Designing a minibinder against a bacterial adenine methyltransferase

The target is a bacterial adenine methyltransferase, or possibly one domain of it, and the binder is a 79-residue miniprotein.

Target sequence: MYSSHTDCWATPQAFFDQLNGEFGFTLDVCATAENAKCSAFFSPEVDGLVQQWTGICWMNPPYGRSIGRWVQKAFESAMGNGATVVCLLPARTDTRWWHDYCMSAQEIRFVKGRLRFGGGENSAPFPSAIVVFRPNASTTGVLEISAINNNGGAK

Starting binder: GMERYLRAFVEVLSEEYGEEKAQKALEAAKNEVKADPEDDEDVDDDDILFDIFMRFYHSIMAEHPSEEVMERFLERAAQ

Structure prediction before any mutation:
């Protein structure tokens, strides 16, 4: 269920390109045909939450009350389906989904500055983080925390 | 949390565009969230407030507020 409000939060292309150079994304789990970052993507009609996620996934979920369900799905897909899921999330570290799932990720990268979503008209009103869920043989894996440059919309 | 962001945004918009316009936009966002048929059992209260905030923010950004208005909001929300 993607409202017009959530469509404005499309991933900044330059920021995506930086991460794509590192990860090689094969599936965009939450997109429209207009804003998809991979040729393979799940649209609102098929609903990424009820699909199997495989390969190297990009997740920029709807920024609303359902965000925790998307984060849970990302975690479960890495733990149970062998996916790598790279999530772009508001850094809302006081929520249940942050503590239940993001704190069990392999990496959290805090974005320096504020991203300019949807073509860069204004900076986001919240800080952003990249959360990386990987398949992990160890249940006690170390969470790596770092910063990542905003890449402020360079071509 | 999100209560501070909502309060800061309402305050700044009231100063810039008048209290009536700011409150009307906030109430419209609240009504959109209430009307949304999405199943939200076991959703954090803070995520509901986030949803309201994002819809409110989005409706105002369509009015293209100045950079100074947005900077003032961010500074006040950080208090």
């Amino acid at each position: 269920m993607y409202s017009s409000h959530t469509d404005c939060w499309a991933t900044p292309q330059a920021f995506f390109d930086q991460l794509n150079g590192e990860f090689g994304f094969t599936l965009d789990v939450c997109a429209t045909a207009e804003n998809a970052k991979c040729s393979a993507f799940f649209s609102p009609e098929v609903d990424g939450l009820v699909q199997q996620w495989t390969g190297i996934c990009w997740m920029n979920p709807p920024y609303g009350r359902s965000i925790g369900r998307w984060v849970q799905k990302a975690f479960e897909s890495a733990m149970g389906n062998g996916a790598t899921v790279v999530c772009l999330l508001p850094a809302r570290t006081d929520t249940r989904w942050w503590h239940d799932y993001c704190m069990s990720a392999q990496e959290i990268r805090f974005v320096k500055g504020r991203l300019r979503f949807g073509g860069g008209e204004n900076s986001a009103p919240f800080p952003s983080a990249i959360v990386v869920f990987r398949p992990n043989a160890s249940t006690t894996g170390v969470l790596e925390i770092s910063a990542i440059n905003n890449n402020g919309g360079a071509k | 949390g999100m209560e501070r962001y909502l309060r800061a945004f309402v305050e700044v918009l009231s100063e810039e565009y008048g209290e009536e316009k700011a409150q009307k936009a906030l109430e419209a966002a609240k009504n959109e969230v209430k009307a949304d048929p999405e199943d939200d059992e076991d959703v954090d209260d803070d995520d509901i407030l986030f949803d309201i905030f994002m819809r409110f923010y989005h409706s105002i950004m369509a009015e293209h507020p100045s950079e100074e208005v947005m900077e003032r909001f961010l500074e006040r929300a950080a208090q």

The site consists mostly of loops. Here the target offers positive charges, including Arg65, Arg92 and Arg96, alongside the rings of Trp9, Tyr63, Pro90, Pro125 and Phe126. Every structure and effect described is computed, not measured.

Each variant is compared with the parent sequence, meaning the best design so far. Substitutions are always in the binder.

Variant 1. What happens to binding if we go with Phe50Tyr, in helix 3? Result: It is predicted to weaken. Phenylalanine rests against target Tyr63, Gly64, Pro90 and Arg92, while tyrosine trades Pro90 for Phe126. Its added hydroxyl may be awkward in this largely nonpolar pocket. We keep Phe50.

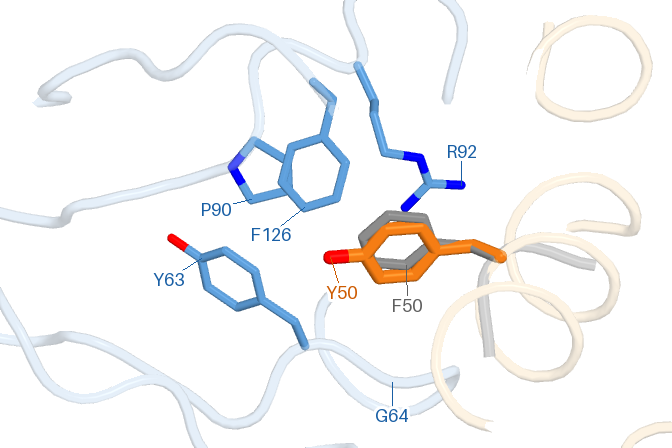
Phe50Tyr is shown with the old side chain in gray, the new in orange, and target Tyr63, Gly64, Pro90, Arg92 and Phe126 in blue. In every panel, a dashed line is a polar contact in that particular model; the description keeps to bonds found in a majority of the models.

Variant 2. Does the variant with Tyr5Phe in helix 1 and Asp44Ser in a loop hold the target more tightly? Result: Seemingly not; its modelled grip stays similar. Serine gives up a salt bridge and hydrogen bond with target Arg96, and position 5 only grazes the target with either ring. Those bonds may be dispensable, unless the substitutions offset each other. Neither is kept.

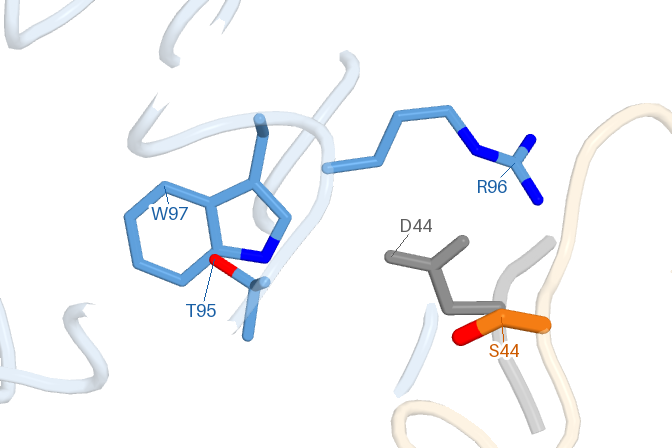
Asp44Ser appears beside target Thr95, Arg96 and Trp97.

Variant 3. Can you tell how binding shifts, if at all, with Asp47Ser in helix 3? Result: It shifts sharply downward in the prediction. Aspartate lies against target Arg65, pairs with Arg92 and hydrogen-bonds to Trp97. With serine, the binder cannot be placed reliably. A short, neutral side chain probably cannot serve all these partners, and Asp47 stays.

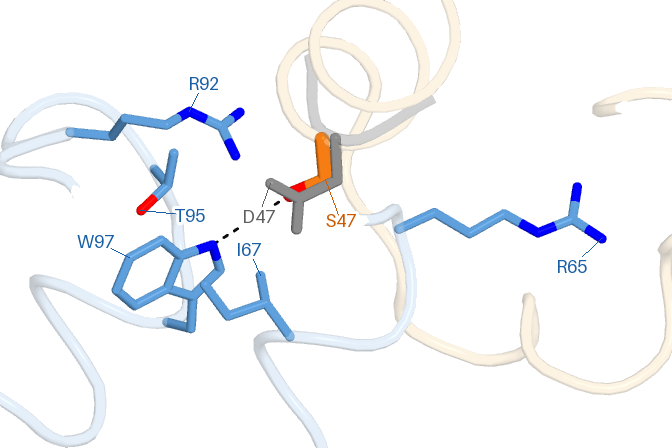
Asp47Ser is drawn among target Arg65, Arg92 and Trp97.

Variant 4. What is the expected binding outcome of Phe73Tyr, in helix 4? Result: Probably improved binding. The ring still rests on target Pro125, and tyrosine adds a hydrogen bond to that residue's backbone. Binder Phe50 also gains contact with target Phe126. The hydroxyl plausibly helps by finding a partner without sacrificing packing. Tyr73 enters the parent sequence.

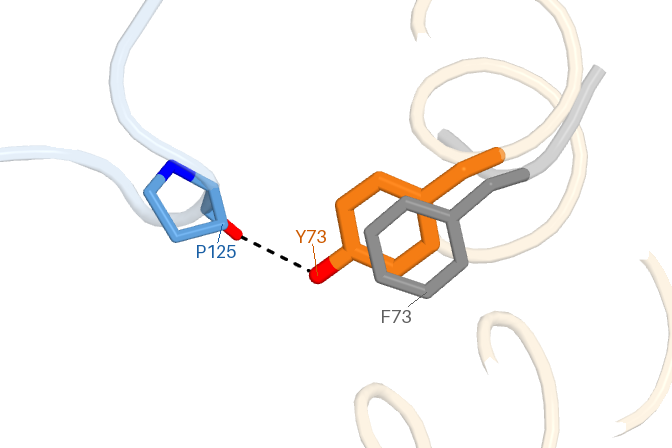
Phe73Tyr is shown next to target Pro125.

Variant 5. Are Asp51Glu and Ala62Glu, both in helix 3, likely to make the binder stickier? Result: No, it is predicted to be far less sticky. Glu51 keeps the salt bridge to target Arg65 and adds a hydrogen bond to its backbone, while position 62 makes no lasting contact either way. However, binder Phe50 loses target Gly64, and binder Met54 loses target Tyr63. The longer acid at 51 may displace the helix, though we cannot separate the substitutions. Both are dropped.

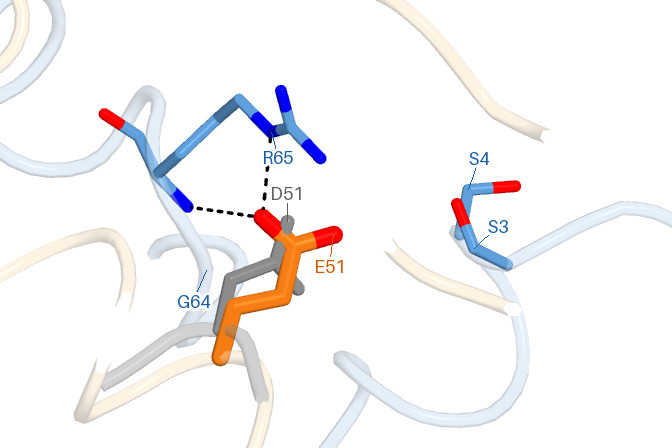
Asp51Glu appears with target Ser3, Ser4, Gly64 and Arg65.

Variant 6. What happens if we go with Glu38Asp in a loop and Arg55Gln in helix 3? Result: Predicted binding gets much weaker. The shorter acid loses its salt bridge to target Arg65 and its hydrogen bond to Ser66. Glutamine removes a positive charge near Arg65, but binder Asp47 and Asp51 also stop packing against that arginine. Looser enclosure of Arg65 may explain the pair's cost, and we keep neither.

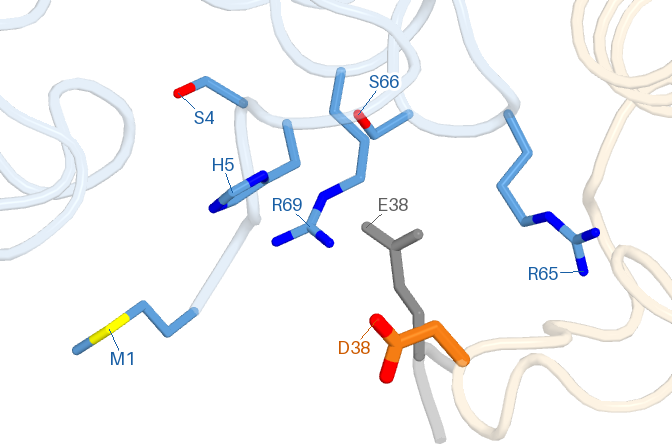
Glu38Asp is drawn near target Arg65, Ser66 and Arg69.

Variant 7. Does the variant with Asp46Ser and Phe53Val, both in helix 3, hold on more tightly? Result: Seemingly not; its computed grip loosens greatly. Serine replaces the salt bridge to target Arg92 with a hydrogen bond, and the smaller valine no longer reaches target Pro125. Either loss could matter. The parent sequence stands.

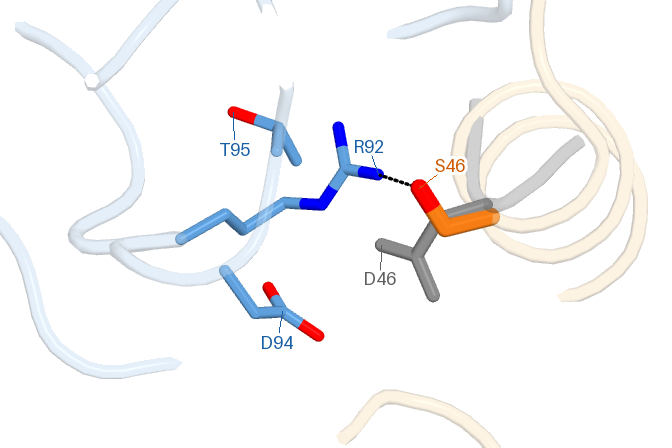
Asp46Ser is shown beside target Arg92, Asp94 and Thr95.

Variant 8. How does binding shift, if at all, with Phe50Tyr now that Tyr73 is present? Result: It is predicted to shift far downward. Tyrosine retains all of phenylalanine's neighbors and adds target Ile67, so the contacts alone do not explain the drop. Burying a hydroxyl without a hydrogen-bond partner might. Phe50 remains.

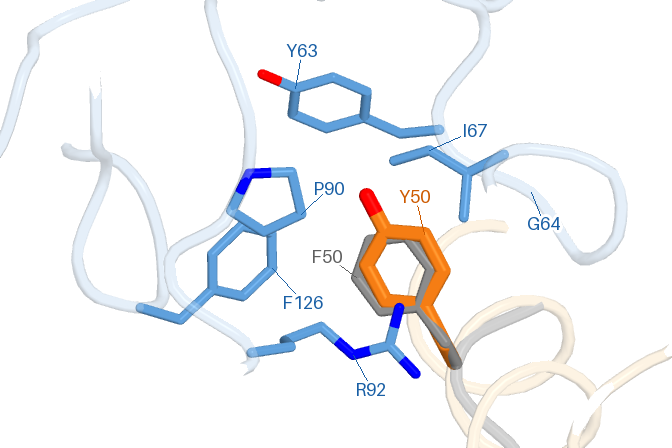
Phe50Tyr appears among target Tyr63, Ile67, Pro90 and Phe126.

Variant 9. What is the expected outcome of the loop substitution Asp36Asn? Result: Probably diminished binding. Aspartate packs against target Arg65 and forms a salt bridge with it, whereas asparagine offers only a hydrogen bond from its own backbone. The two are similar in size, which suggests that the charge helps in this parent sequence. We retain Asp36.

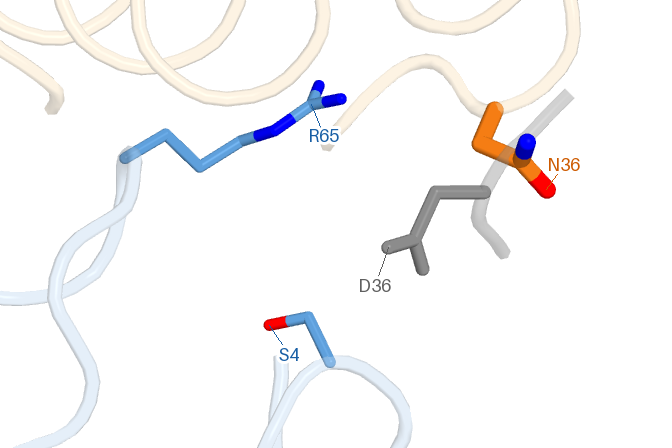
Asp36Asn is drawn with target Ser4 and Arg65.

Variant 10. Are Tyr57Phe in helix 3 and Ala77Leu in helix 4 likely to make the binder stickier? Result: Yes, it is predicted to be stickier. Phe57 preserves packing with target Trp9 and Pro125, and Leu77 brushes target Arg114 and Pro125. Binder Tyr5 and Met70 gain contact with target Phe126 and Ser123 respectively, although binder Leu74 leaves Pro125. The nonpolar face may fit better overall, but neither substitution can take sole credit. Both join the parent sequence.

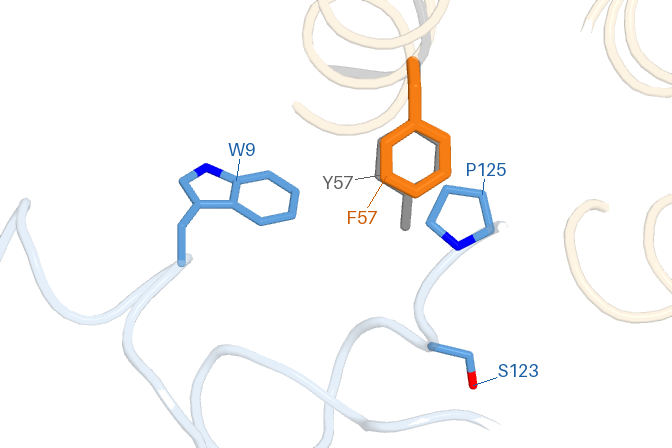
Tyr57Phe is shown with target Trp9, Ser123 and Pro125.

Variant 11. What happens if we combine Phe50Tyr with Asp51Glu? Result: Modelled binding gets much weaker. Both positions keep their partners, and Glu51 adds a bond to the backbone of target Arg65. Binder Asp36 and Glu38, however, lose hydrogen bonds to target Arg65 and Ser66 respectively. The extra bulk may unsettle the acidic loop. Neither substitution is adopted.

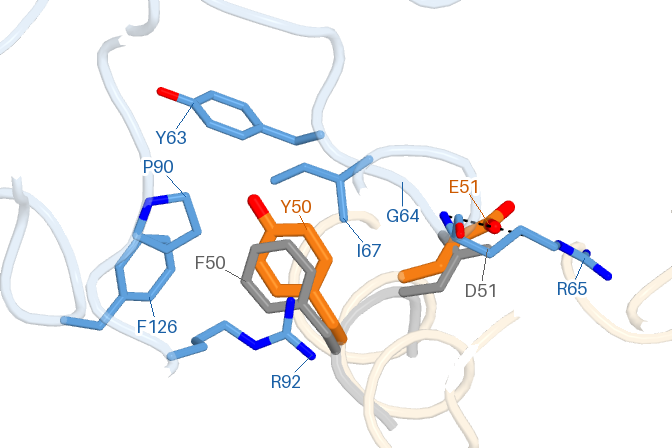
Phe50Tyr and Asp51Glu appear beside target Tyr63, Gly64, Arg65 and Arg92.

Variant 12. Does the His58Ile variant, altered in helix 3, hold on more tightly? Result: Seemingly not; its predicted grip stays similar. Histidine has no stable partner here, while isoleucine settles against target His5 and Trp9. This new packing may be too peripheral to matter. His58 stays.

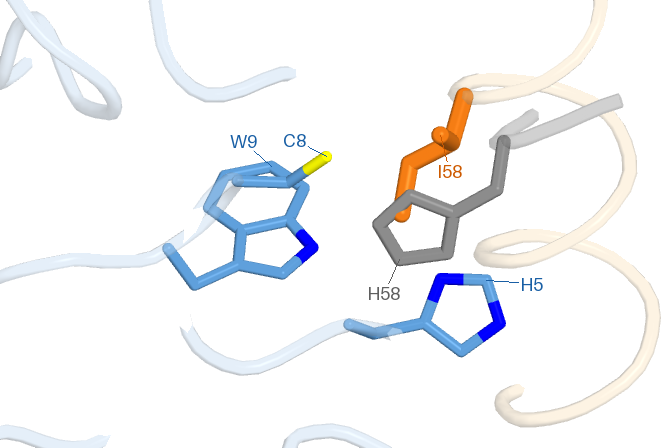
His58Ile is drawn near target His5, Cys8 and Trp9.

Variant 13. Can you say how binding shifts, if at all, with Asp36Asn plus Phe50Tyr? Result: Computed binding falls steeply. Position 36 loses its salt bridge and packing with target Arg65, and position 50 loses target Tyr63. Each was unfavorable alone in an earlier parent sequence, so both may contribute. We discard the pair.

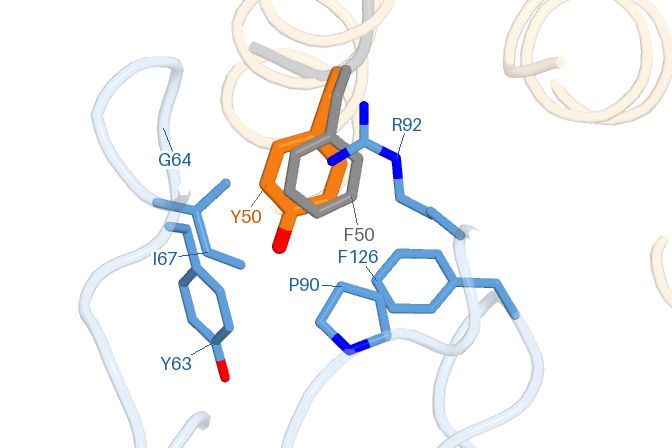
Phe50Tyr is shown among target Tyr63, Gly64, Pro90 and Phe126.

Variant 14. What is the expected outcome of Phe50Tyr alone, with Phe57 and Leu77 in place? Result: Probably diminished binding. The ring keeps its partners and adds target Ile67, while binder Phe53 gains target Phe126. The extra packing apparently fails to repay the cost of housing a hydroxyl. The parent sequence is unchanged.

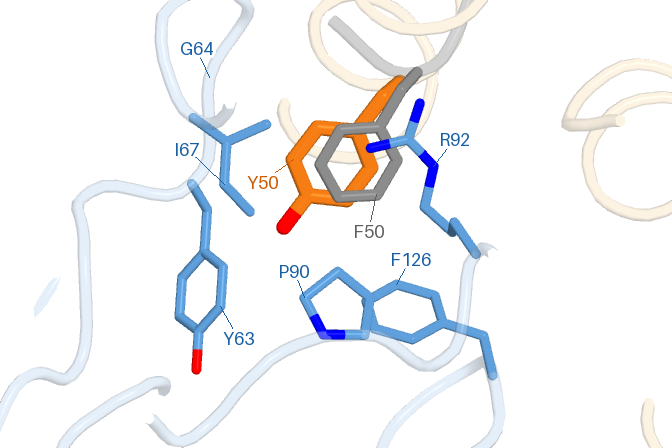
Phe50Tyr appears with target Ile67, Pro90, Arg92 and Phe126.

Variant 15. Is Phe50Tyr with Arg55Ser likely to make the binder stickier? Result: No, it is expected to be far less sticky. In the parent sequence, Phe50 fills its pocket and Arg55 has no regular target partner. The variant yields no trustworthy arrangement, so we cannot read new contacts. Earlier results cast suspicion on tyrosine without clearing serine, and neither is kept.

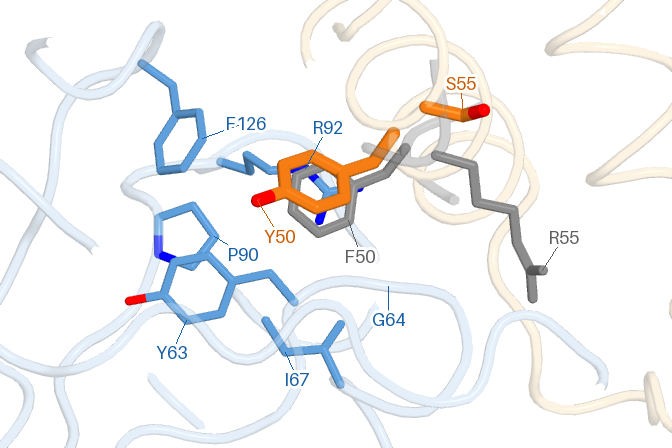
Phe50Tyr and Arg55Ser are drawn with target Tyr63, Pro90, Arg92 and Phe126.

Variant 16. What happens if we go with Asp36Asn and Glu41Thr, both in the acidic loop? Result: Nothing really; predicted binding is roughly unchanged. Asparagine again gives up the salt bridge to target Arg65, while threonine skims target Arg69 where glutamate had no firm contact. Threonine may compensate, or this parent sequence may depend less on Asp36; the contacts do not settle it. Neither is carried forward.

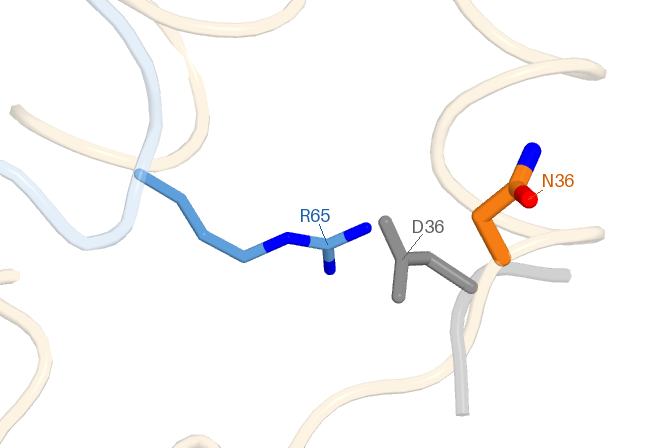
Asp36Asn is shown beside target Arg65.

Variant 17. Does the variant with Phe50Tyr and His58Ile hold on more tightly? Result: Seemingly not; its modelled grip loosens greatly. Tyr50 adds target Ile67 to its existing neighbors, and Ile58 gains target Trp9. Because His58Ile alone made little difference, tyrosine is the likelier cause. We keep the parent sequence.

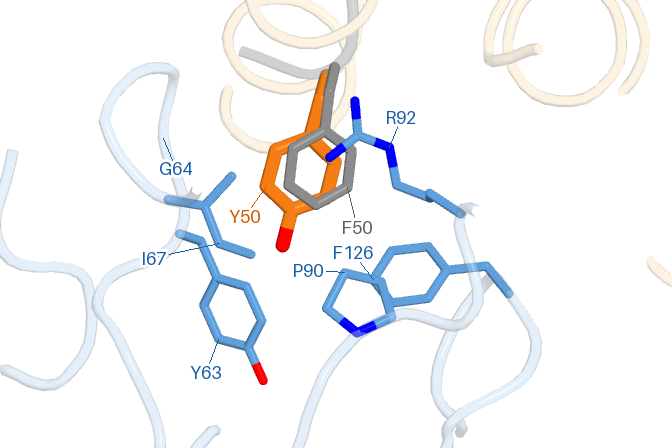
Phe50Tyr appears amid target Tyr63, Gly64, Ile67 and Pro90.

The best design overall is variant 10, which carries Tyr57Phe, Phe73Tyr and Ala77Leu. It is predicted to bind far better than the starting binder, and its interface is modelled with confidence.

Final binder: GMERYLRAFVEVLSEEYGEEKAQKALEAAKNEVKADPEDDEDVDDDDILFDIFMRFFHSIMAEHPSEEVMERYLERLAQ

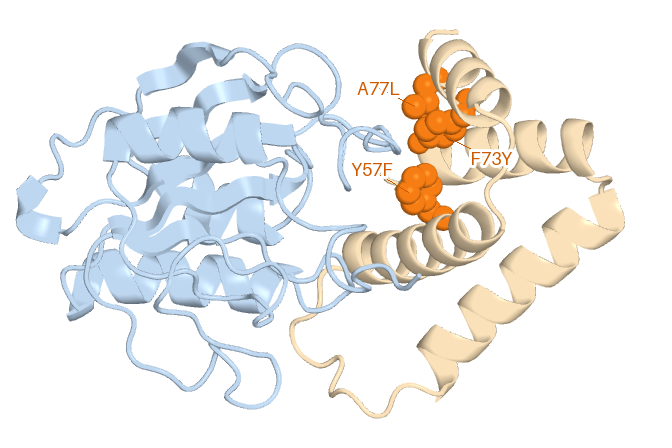
The whole final complex shows the target in pale blue and the binder in pale orange, with Tyr57Phe, Phe73Tyr and Ala77Leu as orange spheres.

So what does this target want from a binder? The predictions favor acids facing its arginines: binder Asp36, Glu38, Asp40 and Asp51 around target Arg65, and binder Asp46 and Asp47 at target Arg92. Of these, Asp47 has the strongest individual support. They also favor phenylalanine at binder position 50, rings at 53 and 57 against target Pro125, and a tyrosine at 73 that can bond to that proline's backbone. Phe57 and Leu77 are favored as a pair.

The predictions argue against serine at 47 and, less certainly because these came in pairs, against shortening Glu38, lengthening Asp51, neutralizing Asp46 or shrinking Phe53. Most consistently, they disfavor tyrosine at 50. A hydroxyl seems welcome where the target offers it a hydrogen bond, and costly where it offers only packing.